Arsenate reductase minibinder: working through the mutations one variant at a time

The target is arsenate reductase from a Methylococcaceae bacterium, an enzyme that reduces arsenate to arsenite. Everything here, structures and outcomes alike, was computed; nothing was measured in a lab.

Target sequence: MMITIYGLTNCDTVKKARLWFDERQLEYKFHDIRSGGLTLETLKQFSARLDDWQILLNRKGMTWRKLSPEQQKCCTKIETALPLIAQNRTLMKRPVIDNGVVLLVGFDTRMYEKHLL

The starting design is a 76-residue minibinder built from three helices.

Starting design: DLEDALIMLEDLYEVAKNRPNHRERALKHAKKFKRLIIKWENGLLSEKERRAAYDYMEDVFDDFMQEVADDDEEDD

Backbone model:
């Protein structure tokens, strides 16, 4: 099983996820989303695999607060939200874990145990 | 910018005050943000370093606030 963890190394949720994998000796590739790998195409693939694409969107941080009201309205529709997330990568929740079959958003050990072990 | 960084620091202190389950981590982040902000205010960071410091703070803050919101909810 090839597993990829998307995130930013300084984030607590990402550190916790990587530790969870390391403690279980599970192999994974880490994809740092600041270094350019979070393209619109990747975001479209993520959203198509989720029941509700909006779970990708972080509305609780400074990045969201800095958006204009018009930009925030763009996040009600997938077609305008995904480009905005691609341009402002910290709008995406972290980590995102892709095992080739399922996509898991956020740090949730119950979901990890269910789908990754 | 520096004003946004100060807002993030204040919000971390509010989490530490109001959310016991997240207090220790909030204070840990606040301590590091405060050191960077003090250096910034005193002219000790280059333009490149200010940009890197802000990006660091925003990355950490956004992740932490989402985690707090996800855990929380509840108390009124």
């Amino acid at each position: 099983m090839m597993i990829t963890i998307y995130g930013l190394t300084n984030c607590d949720t990402v550190k916790k996820a990587r530790l969870w994998f390391d403690e279980r000796q599970l192999e994974y590739k880490f994809h740092d989303i600041r270094s350019g790998g979070l393209t619109l195409e990747t975001l479209k693939q993520f959203s198509a695999r989720l029941d509700d694409w909006q779970i990708l969107l972080n509305r609780k941080g400074m990045t969201w607060r800095k958006l204009s009201p018009e930009q925030q309205k763009c996040c009600t529709k997938i077609e305008t939200a995904l480009p905005l997330i691609a341009q402002n990568r910290t709008l995406m929740k972290r980590p995102v874990i892709d095992n080739g079959v399922v996509l898991l958003v956020g740090f949730d050990t119950r979901m990890y145990e269910k789908h990754l072990l | 910018d520096l004003e946004d960084a100060l807002i993030m620091l204040e919000d971390l202190y509010e989490v530490a005050k109001n959310r016991p389950n997240h207090r220790e981590r909030a204070l840990k982040h606040a301590k590091k943000f405060k050191r960077l902000i003090i250096k910034w205010e005193n002219g000790l960071l280059s333009e490149k370093e200010r940009r890197a410091a802000y990006d660091y703070m925003e990355d950490v803050f956004d992740d932490f606030m989402q985690e707090v919101a996800d855990d929380d909810e509840e108390d009124d």

Helix 3 supplied most of the modelled interface. Its acidic residues faced a basic stretch of the target: D55 and D59 paired with R34, E58 with K66, and E67 with K16. D62 and D63 hydrogen-bonded to the target around M62-T63 and D12-T13, while F61 lay against G61, M62 and R65. Helix 1 added D4, I7 and M8 against the target's M62, plus a D11 salt bridge to R65. Helix 2 contributed less, with R25 and H29 both reaching the target's D12. Each variant below is compared with the parent, meaning the best design up to that point.

1. K28R + D55N was predicted to be tolerated, with no real change, so the parent stayed as it was. K28, on helix 2, had no steady contact with the target, and neither did R28. D55, on helix 3, had a salt bridge to the target's R34, whereas N55 only grazed that residue. Asparagine is close to aspartate in size but has no charge, so the ion pair had to go. The unchanged outcome suggests that this pair was not critical, perhaps because D59 also reached R34.

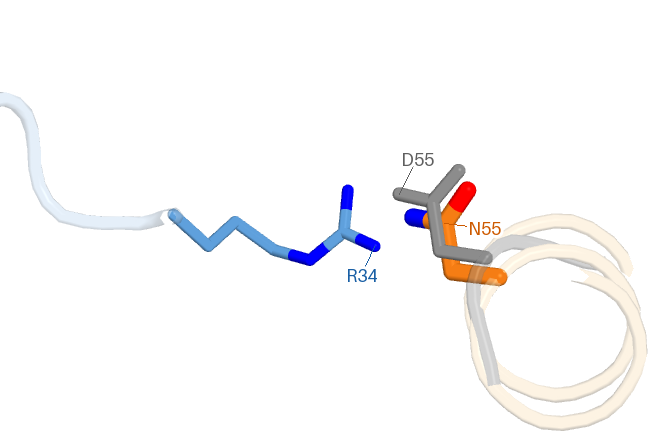
Close-up of D55N near the target's R34, with the old side chain in gray, the new one in orange and the target in blue. Dashes in these pictures mark polar contacts in a single prediction; the discussion ignores those that don't recur across predictions.

2. D4F + N21H + D75N was predicted to be advantageous, and it became the new parent. D4 sat on helix 1 against the target's M62. F4 kept that contact and also reached K66. A likely reason is that a large aromatic ring suits the greasy side chain of methionine better than a small charged group does. N21 and D75 had no steady target contact before or after mutation, but all three changes came together, so the gain cannot be pinned on F4 alone.

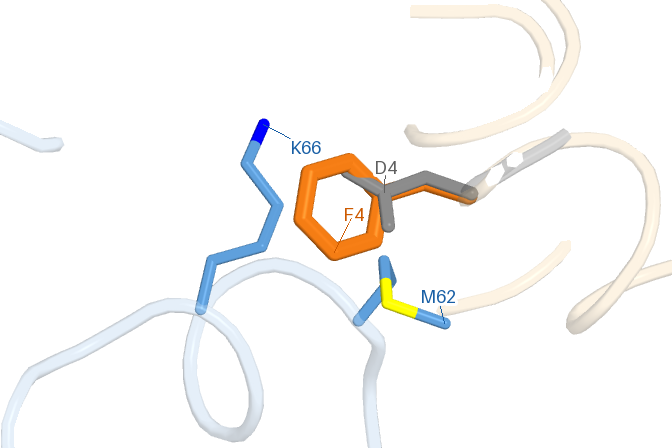
Close-up of D4F beside the target's M62 and K66.

3. E58D + Q66H was predicted to be strongly damaging, and the parent was kept. On helix 3, E58 had a salt bridge to the target's K66; D58 lost it and hydrogen-bonded to T63 instead. Aspartate carries the same charge on a shorter side chain, which probably explains the lost reach. H66 still touched N58 and K93, just as Q66 had, so its contacts point to no clear fault. The two mutations were not separated.

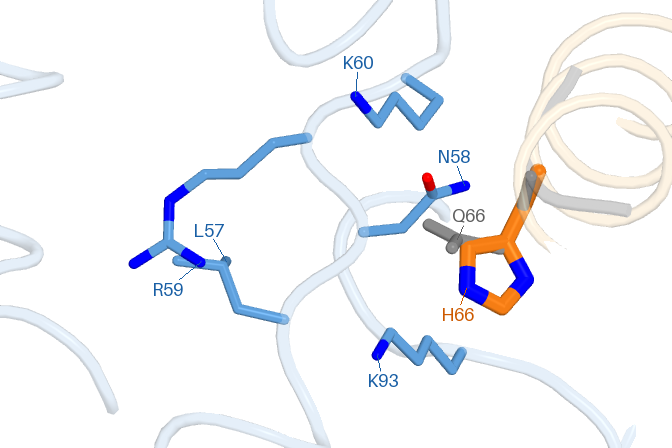
Close-up of Q66H around the target's N58 and K93, with L57, R59 and K60 also drawn.

4. V60I + D63Q was also predicted to be strongly damaging, so it was not carried forward. Both positions are on helix 3. I60 kept V60's contact with the target's N10. At 63 more changed: the D63 side chain had bonded to the backbone of D12 and T13 and to T13's side chain, but Q63 kept only the last of these and turned partly to R94. E67's salt bridge to K16 disappeared as well. Glutamine is longer and uncharged, which may make it a poor stand-in for a compact acid here.

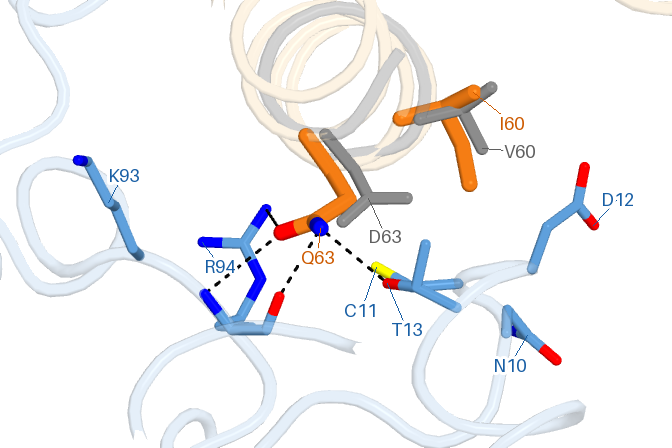
Close-up of D63Q and V60I near the target's N10, C11, D12, T13, K93 and R94.

5. D55V + E58D + D59A was predicted to be damaging, though less severely, and the parent did not change. All three positions are on helix 3. V55 had no steady contact, and A59 lost both the salt bridge to the target's R34 and the contact with L8, keeping only its backbone hydrogen bond to R94. D58 gave up the K66 salt bridge for hydrogen bonds to T63 and T90. With both acids facing R34 gone, that arginine was probably left without a charge partner, but the share of each mutation is unknown.

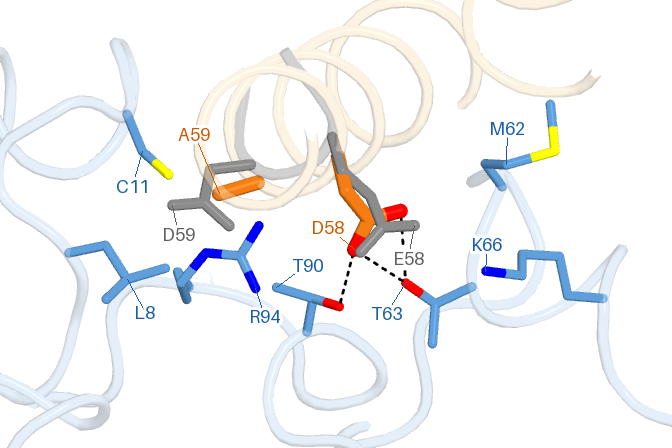
Close-up of D59A and E58D near the target's L8, C11, M62, T63, K66, T90 and R94.

6. I37V + R50Q + F61Y was predicted to be tolerated, leaving the parent in place. Positions 37 (helix 2) and 50 (helix 3) had no steady target contact with either residue. On helix 3, F61 had lain against the target's G61, M62 and R65; Y61 kept the first two and lost the third. Tyrosine preserves the aromatic ring, which probably accounts for the small effect.

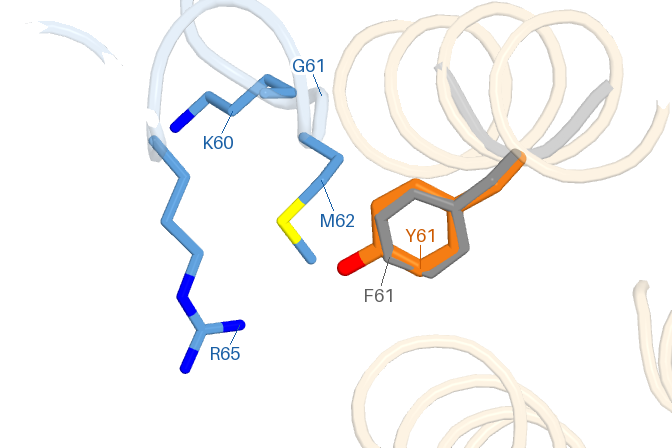
Close-up of F61Y beside the target's K60, G61, M62 and R65.

7. E58D + Q66E was predicted to be damaging, and the parent was retained. D58 again lacked the salt bridge to the target's K66, and hydrogen-bonded to T63 and T90. E66 kept the contacts with N58 and K93 and gained a salt bridge to K93, as expected when an acid meets a lysine. That extra pair did not rescue the variant. The shorter acid at 58 is a plausible cause, though not an isolated one.

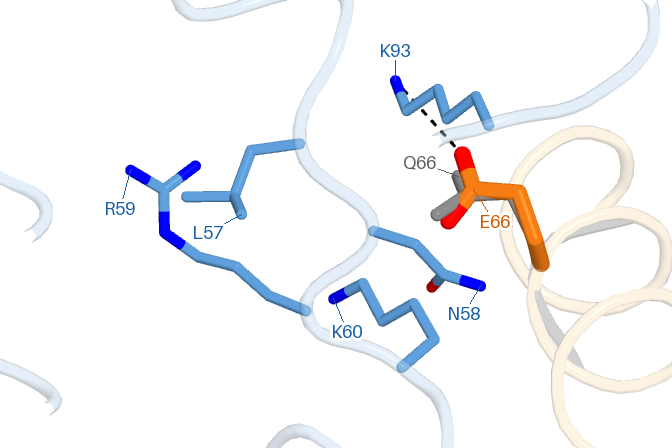
Close-up of Q66E near the target's N58 and K93, with L57, R59 and K60 also drawn.

8. R25K + E58L + Q66T was predicted to be tolerated, with no gain to carry forward. K25, on helix 2, kept the salt bridge to the target's D12. On helix 3, L58 lost the ion pair with K66 but rested against M62, while T66 made only slight contact with T13, N58 and K60. Y56 also lost its contact with N10. Leucine's greasy contact with methionine may have offset the missing charge pair, so the salt bridge at 58 does not look indispensable.

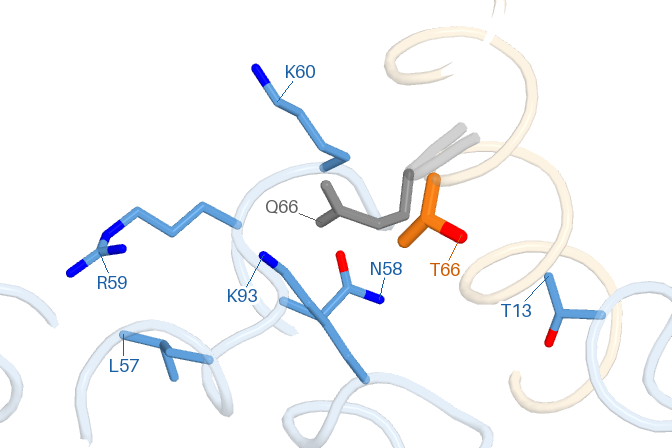
Close-up of Q66T near the target's T13, L57, N58, R59, K60 and K93.

9. R25V + D72E was predicted to be advantageous, and it replaced the parent, so later variants carry V25 and E72 as well as the earlier gains. R25 had a salt bridge to the target's D12, while V25 made only slight contact there. Residue 72, on helix 3, had no steady contact in either form. On contacts alone this looks like a loss, so they do not explain the improvement, and the two mutations were never tested apart.

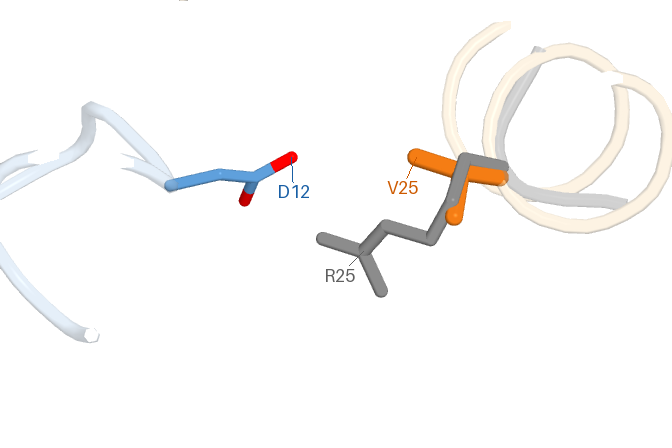
Close-up of R25V near the target's D12.

10. D55N + F61Y was predicted to be tolerated against this new parent, which was kept. Here D55 touched the target's R34 without a salt bridge, and N55 made the same contact. Y61 stayed against G61 and M62 and hydrogen-bonded to R65. Both swaps preserved size and shape fairly well, which fits the flat result.

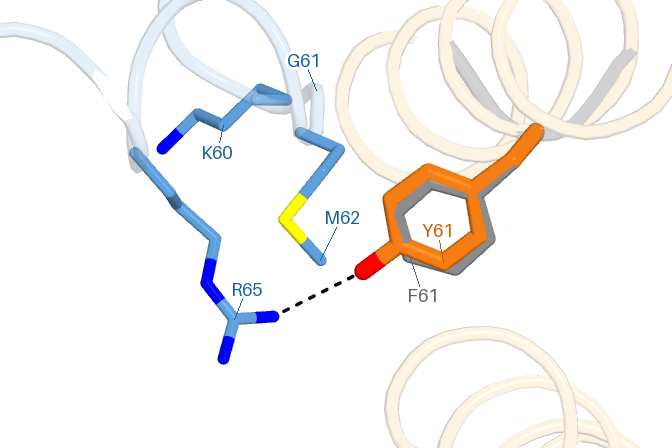
Close-up of F61Y beside the target's K60, G61, M62 and R65.

11. D1M + I7T was predicted to be tolerated, and the parent stayed. Residue 1, in the loop before helix 1, had no steady contact before or after. I7, on helix 1, lay against the target's M62, and so did T7. Threonine is smaller and more polar than isoleucine but still has a methyl group to offer, which may be enough at this spot.

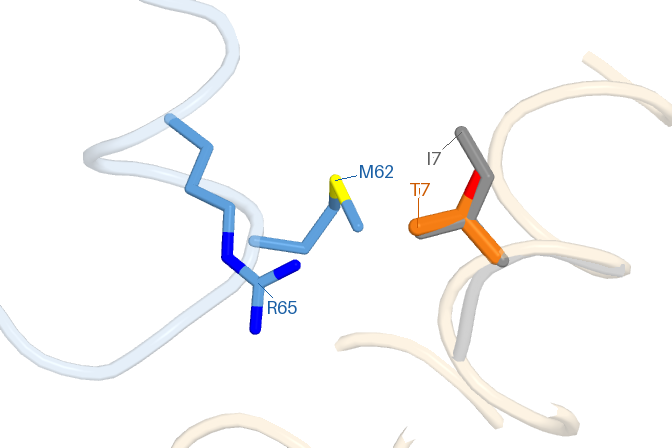
Close-up of I7T near the target's M62 and R65.

12. I7T + R19K + D55N was predicted to be neutral as well, so nothing was carried forward. T7 again kept the contact with the target's M62, and N55 kept the one with R34. R19, in a loop, had no steady contact, and its replacement by another basic residue changed nothing visible at the interface.

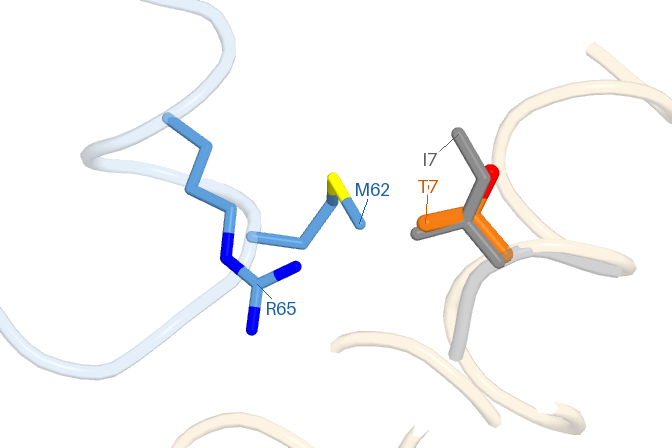
Close-up of I7T near the target's M62 and R65.

13. Q66K + E67G was predicted to be strongly damaging, and the parent was kept. K66 held the contacts with the target's N58 and K93, although it placed one lysine beside another. G67 lost everything E67 had provided: the contact with T13 and the salt bridge to K16. M65's contact with K60 vanished too. Glycine has no side chain with which to reach K16, a probable part of the damage, but K66 may have contributed.

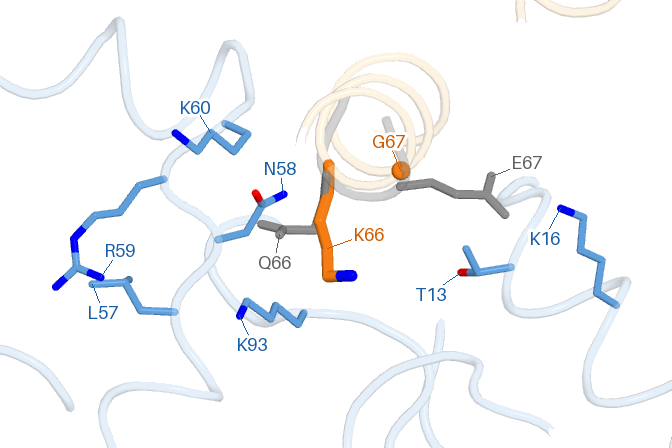
Close-up of Q66K and E67G near the target's T13, K16, L57, N58, R59, K60 and K93.

14. R50Q + D55N + F61Y was predicted to be tolerated, and the parent remained. Residue 50 still had no steady contact. N55 touched the target's R34 as D55 had, and Y61 kept G61 and M62 while hydrogen-bonding to R65. Each replacement is similar in size to the original, in keeping with so little change.

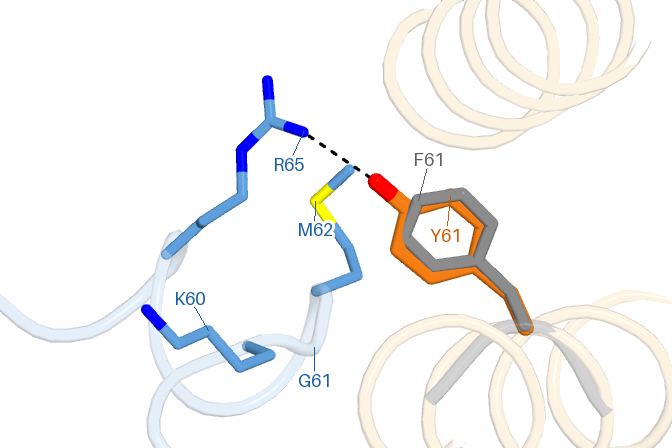
Close-up of F61Y beside the target's K60, G61, M62 and R65.

15. D55F + V60T + E67I was predicted to be strongly damaging, so the parent stood. F55 only brushed the target's R34, and T60 lost the contact with N10, as did the neighboring Y56. I67 still touched T13 but could not pair with K16. Swapping an acid for a greasy side chain beside a lysine is a likely contributor, though three mutations were involved.

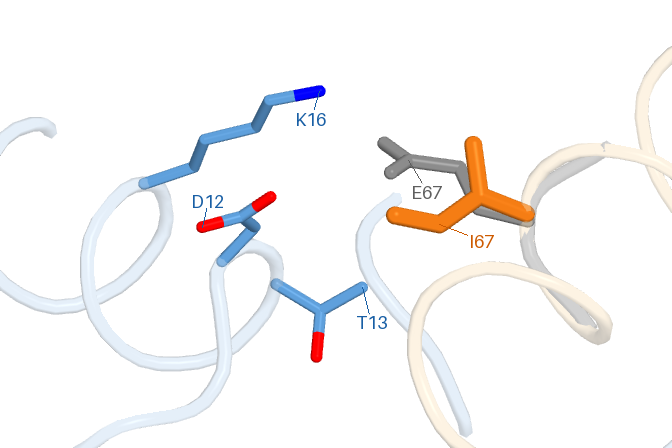
Close-up of E67I near the target's D12, T13 and K16.

16. D11Y + D59W was predicted to be strongly damaging, and it was dropped. Y11, on helix 1, replaced the salt bridge to the target's R65 with a hydrogen bond and direct contact. W59, on helix 3, touched L8, N10 and R34 but lost the salt bridge to R34. More surface was touched, yet the prediction got worse. Losing two acids that faced arginines may be the reason.

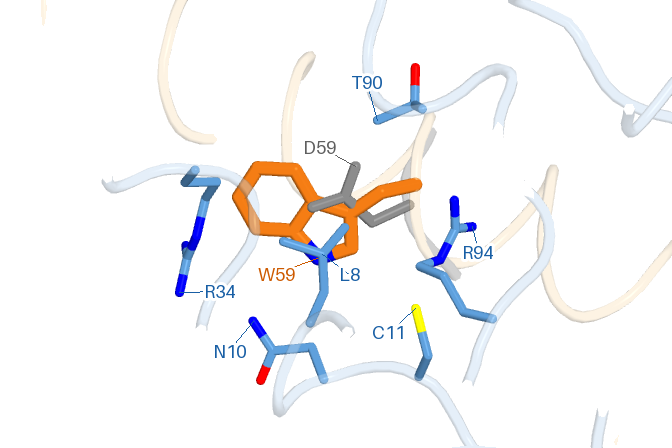
Close-up of D59W near the target's L8, N10, C11, R34, T90 and R94.

17. D55W + D62Q was predicted to be strongly damaging, and the parent was kept. W55 still touched the target's R34. Q62 retained the contact with G61 and the hydrogen bonds to N58, M62 and T63, and added one to the backbone of T90. The listed contacts therefore do not explain the drop. Both mutations removed a negative charge and added bulk, but which one mattered is unresolved.

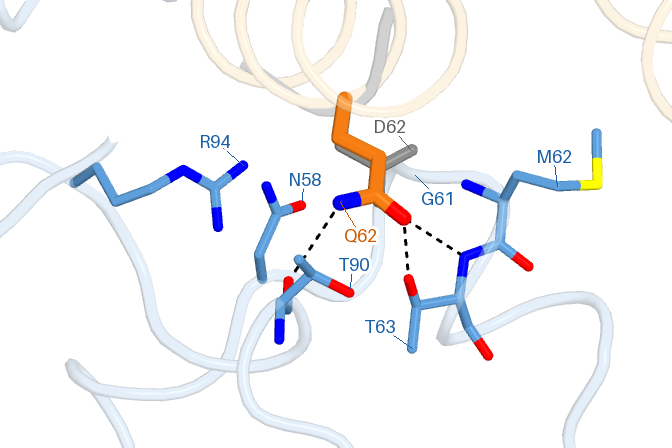
Close-up of D62Q near the target's N58, G61, M62, T63, T90 and R94.

The best design overall was therefore the parent from variant 9, which differs from the start by D4F, N21H, R25V, D72E and D75N.

Final design: DLEFALIMLEDLYEVAKNRPHHREVALKHAKKFKRLIIKWENGLLSEKERRAAYDYMEDVFDDFMQEVADDEEEND

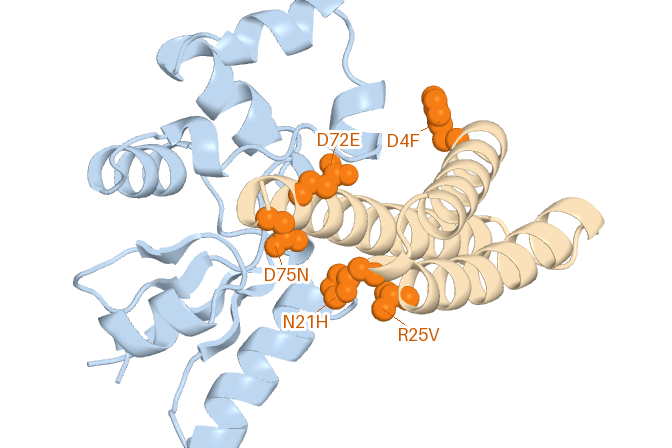
The whole final complex, with the target in pale blue, the binder in pale orange and the side chains that differ from the start as orange spheres.

What this target wants from a binder, as far as the predictions go, is an acidic helix 3 with a greasy edge on helix 1. They favor keeping aspartate at 62 and 63, where glutamine appeared only in strongly damaging variants, and glutamate at 67, where glycine and isoleucine both lost the pairing with K16. Aspartate is also the safer choice at 59 and 11, facing R34 and R65. All of these replacements had companions, so none is proven guilty alone.

At 58, glutamate is favored and leucine was tolerated once, while the shorter aspartate appeared only in damaging variants. At 55, asparagine was tolerated every time; valine, phenylalanine and tryptophan turned up only in variants that did worse. Position 61 needs an aromatic ring, and phenylalanine and tyrosine performed alike. Near M62, the predictions favor phenylalanine at 4, with either isoleucine or threonine acceptable at 7. Valine at 25 came with a gain, so a salt bridge to D12 seems unnecessary.

Positions 60 and 66 remain unclear, because their mutations always came with others. The main things to avoid are stripping acids from the face that meets R34, K16 and R65, and assuming that a bigger side chain or an extra contact will bring stronger predicted binding.